User: What stands out at this site is a tyrosine on a target helix, with both an aromatic ring and a polar hydroxyl to offer. The target is choline binding protein G from Streptococcus, perhaps one domain of it: MNEICHLFIYSVLKGYSLEGWKKINGSWYYYRQHDKQTGWQEINDTWYYLDSSGKMLTDWQKVNGNWYYLNSNGAMVTGSQTIDGKVYNFASSGEWI
The binder is a 76-residue minibinder, and the first baseline is: QKKYKGKVIIIAPKGTIFTKKDMSSIMAAVRLFREEHNIDSPVYADVEKKKDGSLEADVIAEKNGKTIVQTYFIEQ

Structure prediction before any mutation:
């Protein structure tokens, strides 16, 4: 038993809002109105892909039969991009062409 | 939907002050814990707030006579 201990019991009803990006154990999660988001999400005019556990993905990802590139910040790229020294073209909706 | 079912008891060193942002982050970690382990019973979160504002939370529950513990590092 620790000798130095404060006991806090908090009610969900007031005092905090579970909203926005959270980085937990090295992974990013996005919450909207207390709900963890999954799948494609447009946040501040930028598209992100969150896996079924809610983790923000980066790098090459195949989603529903199409390839996408998510940069190191998780942002979906569009248009002409140079990735690892090679040029790729992405549709305005993000699919690799 | 597995929101805030059952009590959450937060334990921290004397003098620890949690902001609303801290509480939101702790509760996010607890909800990940509940989802991962399918926990509906009371949960304890033993939380240390670091000088840089990050949190380390040991989240603890009993399930089927077993103690489940998982540590969460929360960057803010």
């Amino acid at each position: 038993m620790n000798e130095i201990c404060h006991l806090f019991i908090y009610s969900v009803l007031k005092g905090y809002s579970l909203e926005g990006w959270k980085k937990i154990n090295g992974s990013w999660y996005y919450y909207r109105q207390h709900d963890k988001q999954t799948g494609w999400q447009e946040i501040n005019d930028t598209w992100y892909y969150l896996d079924s556990s809610g983790k923000m993905l980066t790098d090459w990802q195949k989603v529903n039969g199409n390839w996408y590139y998510l940069n190191s910040n998780g942002a979906m790229v569009t248009g002409s991009q140079t990735i690892d020294g090679k040029v790729y073209n992405f549709a305005s909706s993000g699919e690799w062409i | 939907q597995k929101k805030y079912k059952g009590k959450v008891i937060i334990i921290a060193p004397k003098g620890t002050i949690f902001t609303k942002k801290d509480m939101s982050s702790i509760m996010a970690a607890v909800r990940l814990f509940r989802e991962e382990h399918n926990i509906d019973s009371p949960v304890y979160a033993d939380v240390e707030k670091k000088k840089d504002g990050s949190l380390e939370a040991d989240v603890i529950a009993e399930k089927n006579g077993k103690t489940i513990v998982q540590t969460y590092f929360i960057e803010q």
How does it meet that tyrosine?

Model: The tyrosine is the target's Tyr10. In the starting model, Ile10 on a binder strand and Met23 on the binder's first helix both pack against it. Farther along that helix, Leu32 covers the target's Ile24 and Tyr29. At the binder's last strand, Phe73 pairs through its backbone with the target's Asn25, and Glu75 forms a salt bridge with the target's Lys23. All structures and outcomes here are computed, not measured, so experiments could tell a different story about binding.

User: Take a mutant with Ala12→Gly, Ala29→Ser and Leu32→Lys. Ala12, on a strand, and Ala29, on the first helix, make only light contact with the target, while Leu32 packs on its Ile24 and Tyr29. What happens?

Model: Binding is predicted to be strongly impaired, so the baseline stays. The model finds no dependable placement for this mutant, so its new contacts can't be read. One plausible factor is Lys32, whose charge suits the target's Ile24 poorly, but the three substitutions are not separated.

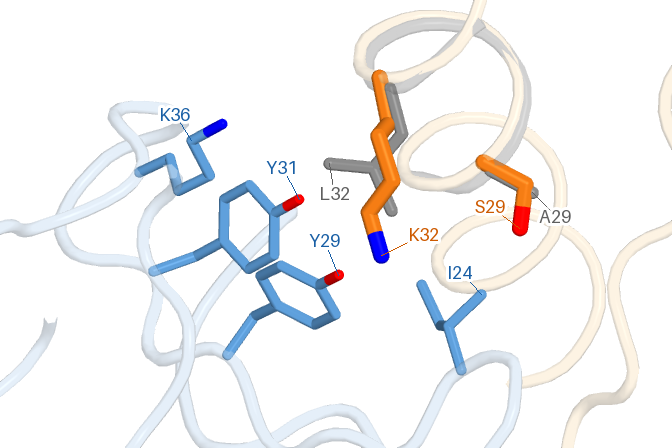
Leu32→Lys and Ala29→Ser laid onto the earlier pose, with old side chains in gray, new ones in orange, and the target's Ile24, Tyr29, Tyr31 and Lys36 in blue. Here and below, any dashes link polar atoms that lie close in one sampled model; a bond that most other predictions lack is treated as absent in the text.

User: Next, Ser24→Leu with Met27→Leu, both on the first helix. Ser24 hydrogen-bonds to the target's Lys22 and to the backbone of its Ser17. Met27 only grazes the target's Val12.

Model: This pair is predicted to improve binding and becomes the baseline. Leu24 gives up the hydrogen bonds and packs on the target's Leu13 and Leu18, while Leu27 lightly meets Leu13 and His34. The pose shifts too, bringing binder Met23 onto Leu13. More hydrophobic contact with the target's leucines probably helps, though the two substitutions share the credit.

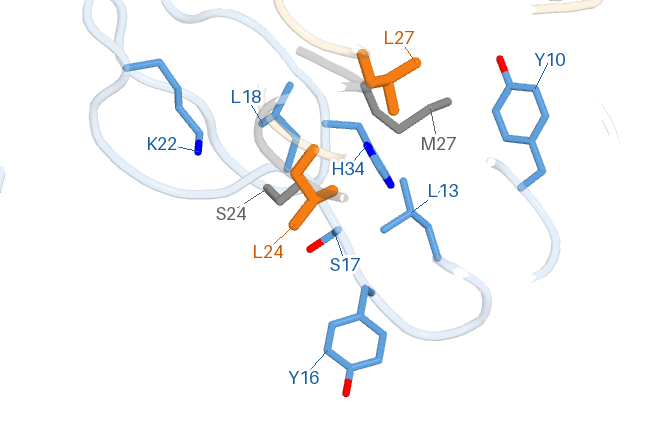
Ser24→Leu and Met27→Leu beside the target's Tyr10, Leu13, Tyr16, Ser17, Leu18, Lys22 and His34.

User: Now Lys14→Asp, Lys21→Asp and Pro42→Asp. Lys14, in a loop, lies loosely by the target's Met1 and Asn2. Lys21, on the helix, is lightly in touch with the target's Lys22, and Pro42, in another loop, has no steady contact.

Model: Predicted affinity rises, and all three carry forward. Asp14 now pairs backbone to backbone with the target's Glu3, although their like charges sit close. Asp21 stays near Lys22, and Asp42 still has no steady partner. Replacing a lysine beside the target's lysine may ease repulsion, but no single substitution can be credited.

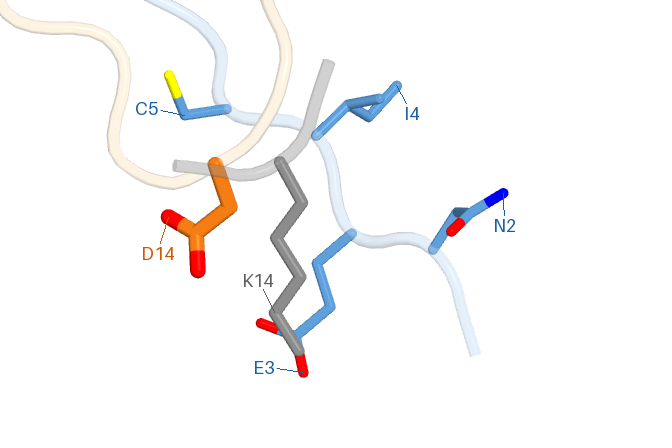
Lys14→Asp near the target's Asn2, Glu3, Ile4 and Cys5.

User: What about Asp14→Glu, Leu24→Ser, Phe73→Asn and Glu75→Asp together? Asp14 pairs with the target's Glu3, Leu24 packs on Leu13 and Leu18, Phe73 bonds to Asn25 through its backbone, and Glu75 both pairs with Lys23 and bridges its charge.

Model: This mutant underperforms the baseline in silico and is set aside. Glu14 only skims the target's Glu3 and Cys5, and Ser24 returns to hydrogen bonds with Ser17 and Lys22. Asn73 and Asp75 keep their predecessors' contacts. Lost hydrophobic packing at 24 is a possible reason, with the weaker contact at 14 another candidate.

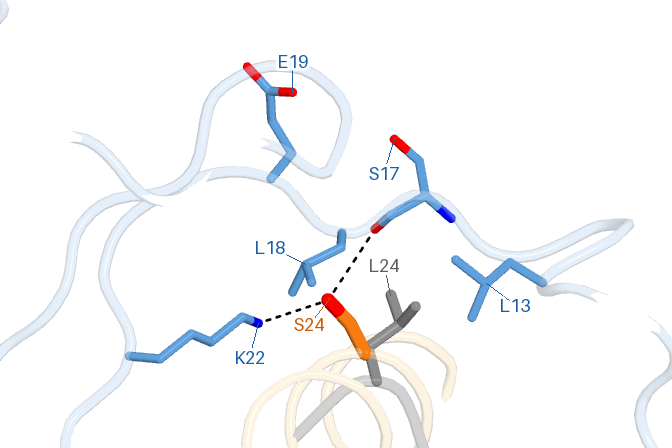
Leu24→Ser, in the mutant that also carries Asp14→Glu, near the target's Leu13, Ser17, Leu18, Glu19 and Lys22.

User: And Leu24→Ser with Phe18→Leu? Phe18, on a strand, packs on the target's Leu7, and Leu24 is still on Leu13 and Leu18.

Model: The pair is predicted to be deleterious, so the baseline holds. Leu18 of the binder makes only slight contact with the target's Phe8, and Ser24 again swaps packing for hydrogen bonds. Both substitutions shed hydrophobic contact, which may explain the fall, but their shares are unknown.

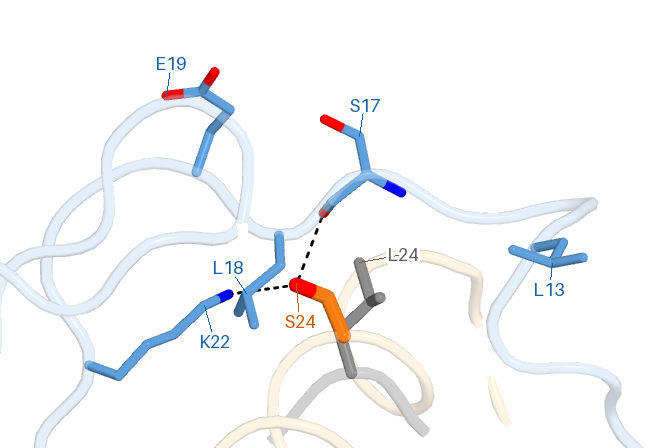
Leu24→Ser, in the mutant with Phe18→Leu, near the target's Leu13, Ser17, Leu18, Glu19 and Lys22.

User: Try Leu24→Ser with Ala12→Leu and Glu48→Tyr. Ala12 pairs through its backbone with the target's Cys5, Leu24 packs as before, and Glu48, on a strand, has no steady target contact.

Model: Predicted affinity falls sharply, and the baseline is unchanged. Leu12 pairs with the target's His6 instead of Cys5, Ser24 makes its usual polar contacts, and Tyr48 still reaches nothing steadily. The altered strand pairing hints at a disturbed fit, but the contacts don't account for so large a drop.

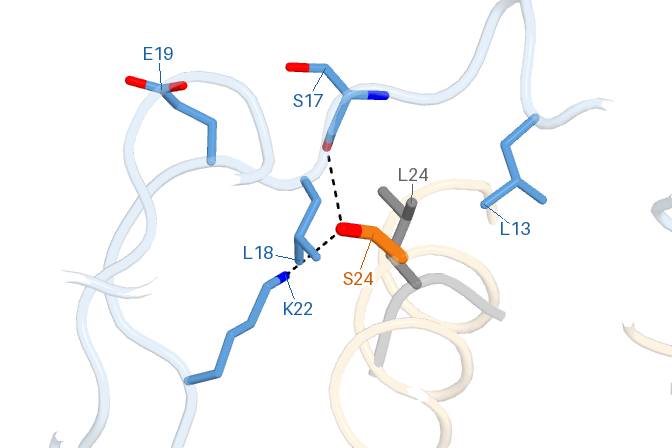
Leu24→Ser, in the mutant with Ala12→Leu and Glu48→Tyr, near the target's Leu13, Ser17, Leu18, Glu19 and Lys22.

User: Then Pro13→Asp, Asp14→Glu, Leu24→Ala and Phe73→Glu. Pro13, in the loop, brushes the target's Glu3, Ile4 and Cys5. Asp14 pairs with Glu3, Leu24 packs on Leu13 and Leu18, and Phe73 holds Asn25 by its backbone.

Model: Binding is predicted to be impaired, and none of the four is kept. Asp13 brushes only Ile4 and Cys5, Glu14 moves onto the target's His6, and Glu73 retains the backbone bonds. Ala24 lightly touches Ser17, Leu18 and Lys22. Its smaller side chain offers less hydrophobic surface, one likely contributor among several.

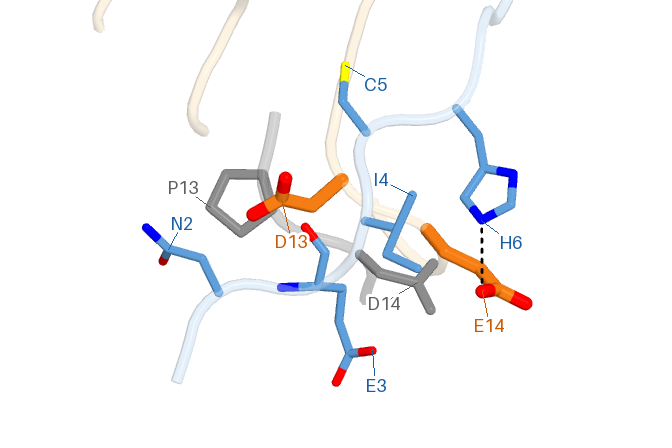
Asp14→Glu and Pro13→Asp near the target's Asn2, Glu3, Ile4, Cys5 and His6.

User: How about Leu24→Ser, Val47→Ile and Glu48→Tyr? Leu24 packs on the target's two leucines. Val47 and Glu48, neighbors on a strand, have no steady target contact.

Model: In silico this mutant does far worse than the baseline, which remains in place. Ser24 recovers the hydrogen bonds to Ser17 and Lys22, while Ile47 and Tyr48 stay without steady contacts. Weaker hydrophobic packing at 24 may contribute, but the size of the loss is not explained by what touches the target.

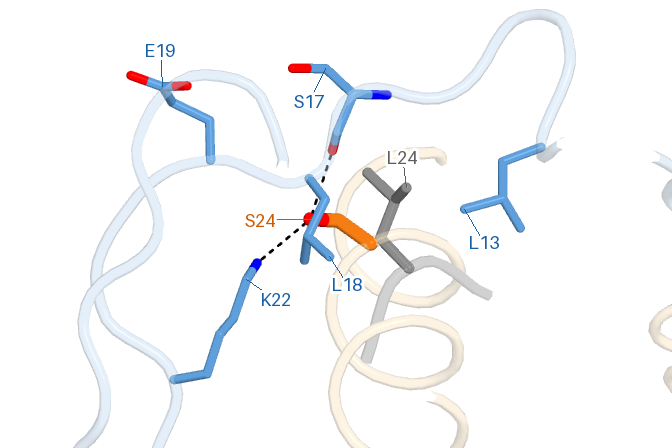
Leu24→Ser, in the mutant with Val47→Ile and Glu48→Tyr, near the target's Leu13, Ser17, Leu18, Glu19 and Lys22.

User: Consider Ala29→Val, Asp46→Asn and Val47→Ile. Ala29 packs on the target's Ile24 from the helix, and the two strand residues lack steady contacts.

Model: The set is predicted to be neutral, so the baseline is kept. Val29 still packs on Ile24, and positions 46 and 47 still have no steady partner. The pose shifts, with binder Val8 now pairing with the target's His6 rather than Ile9. Gains and losses may simply cancel.

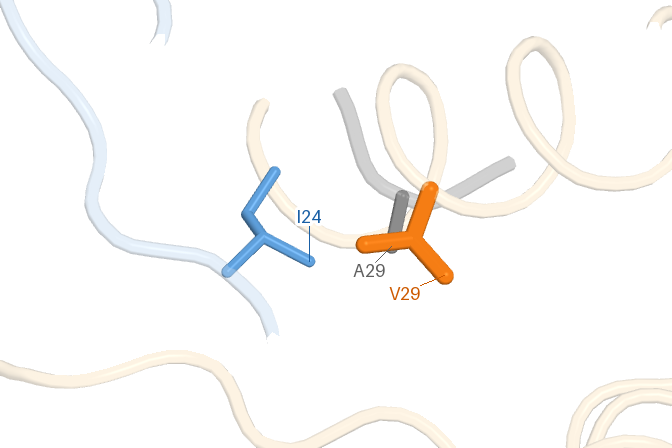
Ala29→Val, in the mutant with Asp46→Asn and Val47→Ile, beside the target's Ile24.

User: And with Asp46 left alone, just Ala29→Val and Val47→Ile? Ala29 packs on the target's Ile24, and Val47 has no steady contact.

Model: Now predicted affinity is far lower, and the baseline stands. Val29 again sits on Ile24, and Ile47 again has no steady contact, but binder Val8 loses its pairing with the target's Ile9. Only Asp46→Asn separates this mutant from the previous one, so asparagine appears to offset the harm in that setting. The contacts don't show how.

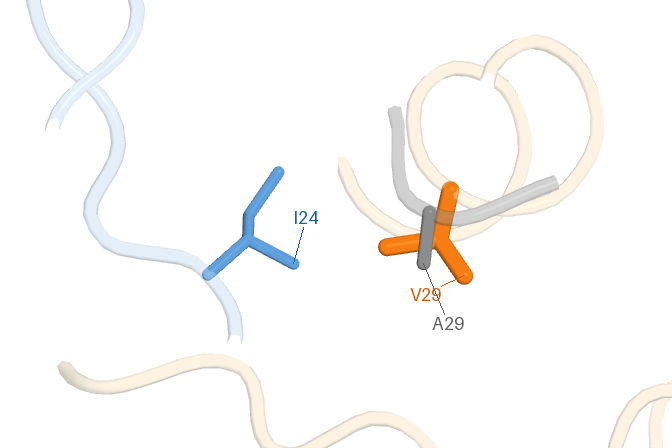
Ala29→Val, in the mutant with Val47→Ile, beside the target's Ile24.

User: Next come Leu27→Asn, Leu32→Met and Phe73→Ile. Leu27 packs on the target's Tyr10, Leu32 on Ile24, Tyr29 and Lys36, and Phe73 keeps its backbone bonds to Asn25.

Model: The combination is predicted to be highly deleterious and is dropped. Asn27 packs on the target's Leu13 instead of Tyr10, Met32 holds Ile24 and Tyr29 but loses Lys36, and Ile73 keeps the backbone bonds. Polar Asn27 is probably a poor match for these largely hydrophobic surroundings, though it wasn't tested alone.

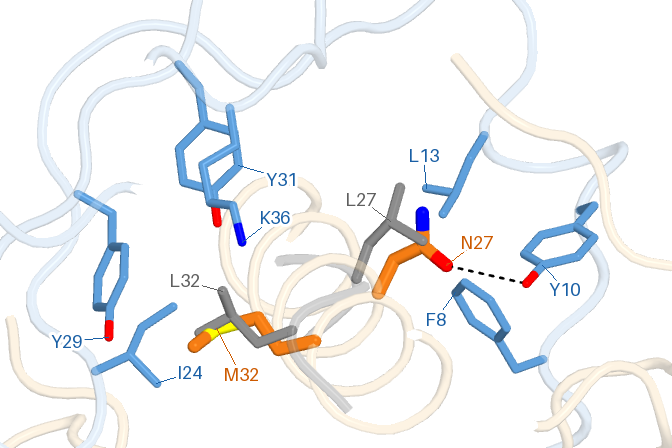
Leu32→Met and Leu27→Asn near the target's Phe8, Tyr10, Leu13, Ile24, Tyr29, Tyr31 and Lys36.

User: What of Val8→Tyr, Lys20→Glu, Leu24→Ile and Arg31→Ile? Val8, on a strand, pairs with the target's Ile9 and packs on Ile9 and Tyr10. On the helix, Lys20 packs on and hydrogen-bonds to Tyr16, Leu24 packs on Leu13 and Leu18, and Arg31 packs on His34.

Model: This mutant outperforms the baseline in silico and replaces it. The pose shifts. Tyr8 loses steady target contact, and Glu20 keeps its packing on Tyr16 without the hydrogen bond. Ile24 covers the target's Tyr16 and Leu18, and Ile31 covers Tyr31 and His34. Added hydrophobic contact from Ile31 is a reasonable partial explanation, but the four substitutions arrive together.

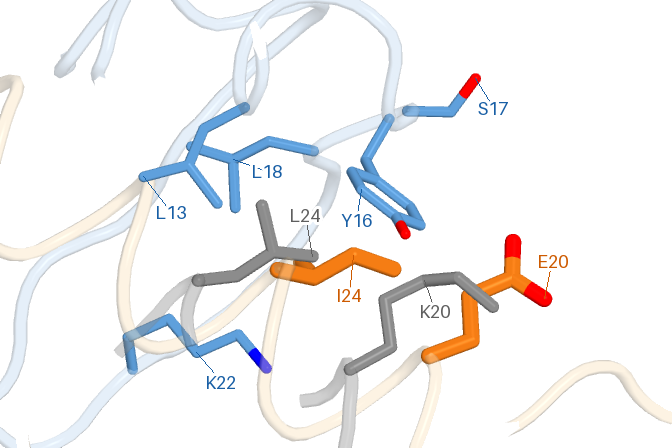
Leu24→Ile and Lys20→Glu near the target's Leu13, Tyr16, Ser17, Leu18 and Lys22.

User: From there, Asp14→Glu and Val43→Glu. Asp14 now packs on the target's Ile4 and hydrogen-bonds to His6. Val43, in a loop, pairs with Tyr10 through its backbone and packs on it.

Model: Binding is predicted to be badly impaired, so both are rejected. Glu14 pairs with Ile4 and packs on Ile4 and His6, but loses the hydrogen bond. Glu43 has no steady contact, and the pose shifts. A charged side chain probably can't replace valine's packing on Tyr10, although Glu14 may also do harm.

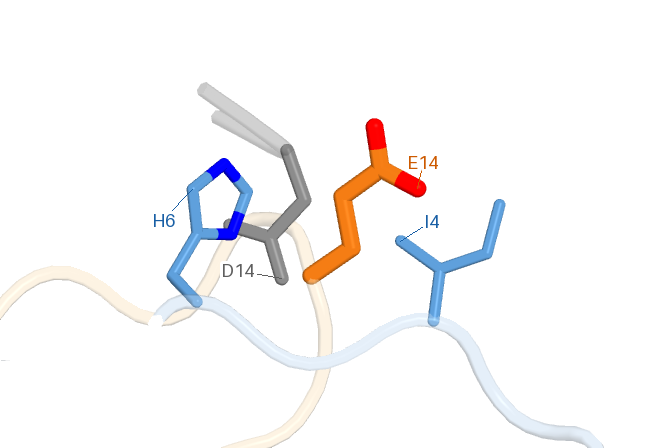
Asp14→Glu near the target's Ile4 and His6.

User: Now Leu27→Met, Val30→Arg, Tyr72→Ala and Phe73→Leu. Leu27 packs on the target's Tyr10, Leu13, Lys14, Leu18 and His34. Val30 is on Tyr10, Tyr72, on the last strand, is on Ile24, and Phe73 bonds to Asn25 by its backbone.

Model: Predicted affinity drops steeply, leaving the baseline as it was. The modelled complex is too uncertain to show where the new residues go. Ala72 is too small to cover Ile24 as tyrosine does, which may matter, but any of the four could be responsible.

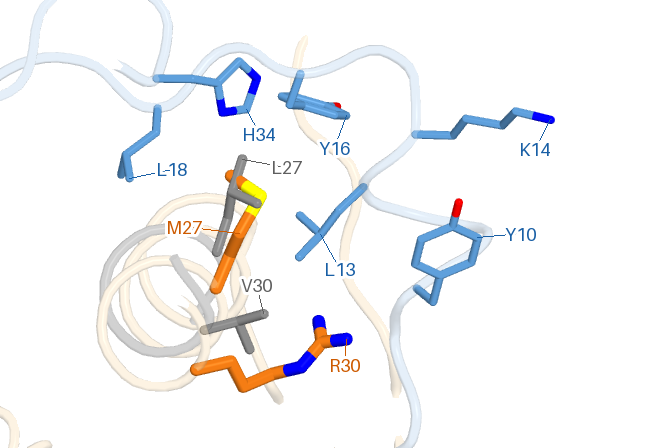
Leu27→Met and Val30→Arg near the target's Tyr10, Leu13, Lys14, Tyr16, Leu18 and His34.

User: Does Ile24→Ser with Phe73→His behave like the earlier serine mutants? Ile24 packs on the target's Tyr16 and Leu18, and Phe73 has its backbone bonds to Asn25.

Model: No, this one is predicted to be neutral, and the baseline is retained. Ser24 hydrogen-bonds to the backbone of the target's Ser17 yet still packs on Leu18, and His73 keeps the backbone bonds. Polar contact plus the remaining packing may make up for the lost isoleucine here.

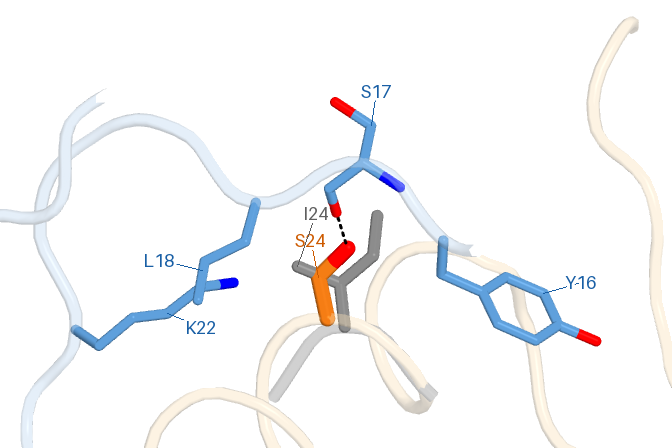
Ile24→Ser near the target's Tyr16, Ser17, Leu18 and Lys22.

User: Try larger side chains: Ile31→Tyr, Glu36→Phe, Ala45→Ile and Val47→Phe. Ile31 packs on the target's Tyr31 and His34, and Glu36 has no steady contact. On the strand, Ala45 pairs with Phe8, while Val47 pairs with His6 and packs on Phe8.

Model: The mutant falls far short of the baseline in silico and is discarded. No trustworthy pose emerges, so new contacts remain unknown. Added bulk along a closely paired strand could crowd the interface, but that is only an inference.

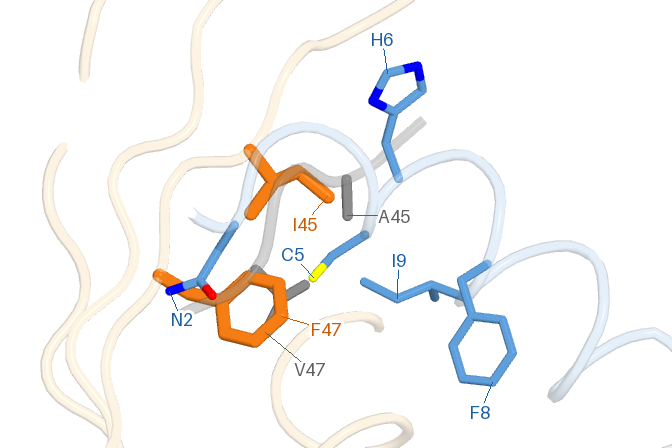
Val47→Phe and Ala45→Ile near the target's Asn2, Cys5, His6, Phe8 and Ile9.

User: And Ala28→Tyr, Asp42→Gln, Tyr44→Ile and Tyr72→His? Ala28, on the helix, packs on the target's Leu18, Lys22 and Tyr31. Asp42 hydrogen-bonds to Ser11 and to the backbone of Tyr10, Tyr44 packs on Leu7 and Ile9, and Tyr72 packs on Ile24.

Model: Together they are predicted to be severely deleterious, and the baseline is not replaced. Again the model can't settle on a pose. Tyrosine is much larger than the alanine it replaces at 28, so poor fit there is plausible, but the other three also alter contacting residues.

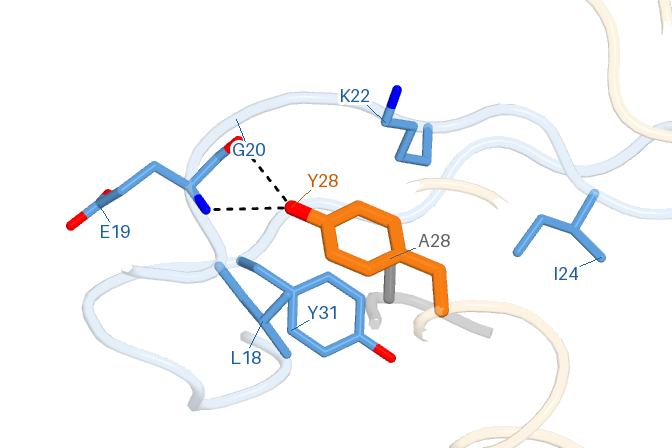
Ala28→Tyr near the target's Leu18, Glu19, Gly20, Lys22, Ile24 and Tyr31.

User: Which design stands at the end, and how does it compare with the start?

Model: The best is the mutant that introduced Tyr8, Glu20, Ile24 and Ile31, on top of Asp14, Asp21, Leu27 and Asp42. Its predicted affinity is far higher than the starting design's, and its modelled interface is confident. Its sequence is: QKKYKGKYIIIAPDGTIFTEDDMISILAAVILFREEHNIDSDVYADVEKKKDGSLEADVIAEKNGKTIVQTYFIEQ

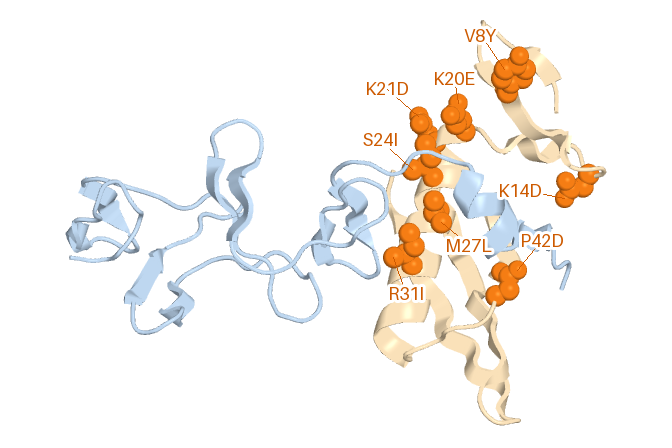
The whole final complex, with the target in pale blue, the binder in pale orange, and side chains that differ from the start as orange spheres.

User: So what does this target want from a binder?

Model: The predictions favor a first helix with a hydrophobic face. Met23, Ile26, Leu27, Val30, Ile31 and Leu32 cover the target's Phe8, Tyr10, Leu13, Tyr16, Leu18, Ile24, Tyr29 and His34. Position 24 favors leucine or isoleucine, but with doubt: serine appears in four losing combinations, yet in a neutral one on the later baseline. Small Ala28 suits its place, and the one mutant with tyrosine there does badly.

Around the helix, polar groups have specific jobs. Asp14 bonds to the target's His6, Asp42 to Ser11, Arg34 to Tyr10, and Glu35 and Glu75 pair with Lys36 and Lys23. Glutamate at 14 features only in losing combinations, never alone. Strand positions 43, 45, 47 and 73 hold the target through their backbones. At 73, several side chains preserve those bonds, but only histidine's combination matches the baseline.

What to avoid, on this evidence, is charge or polarity where the helix or Val43 meets hydrophobic surface, loss of Tyr72's cover on Ile24, and bulk added to several contact positions at once. Most of these warnings come from grouped substitutions, so they are leads to test singly.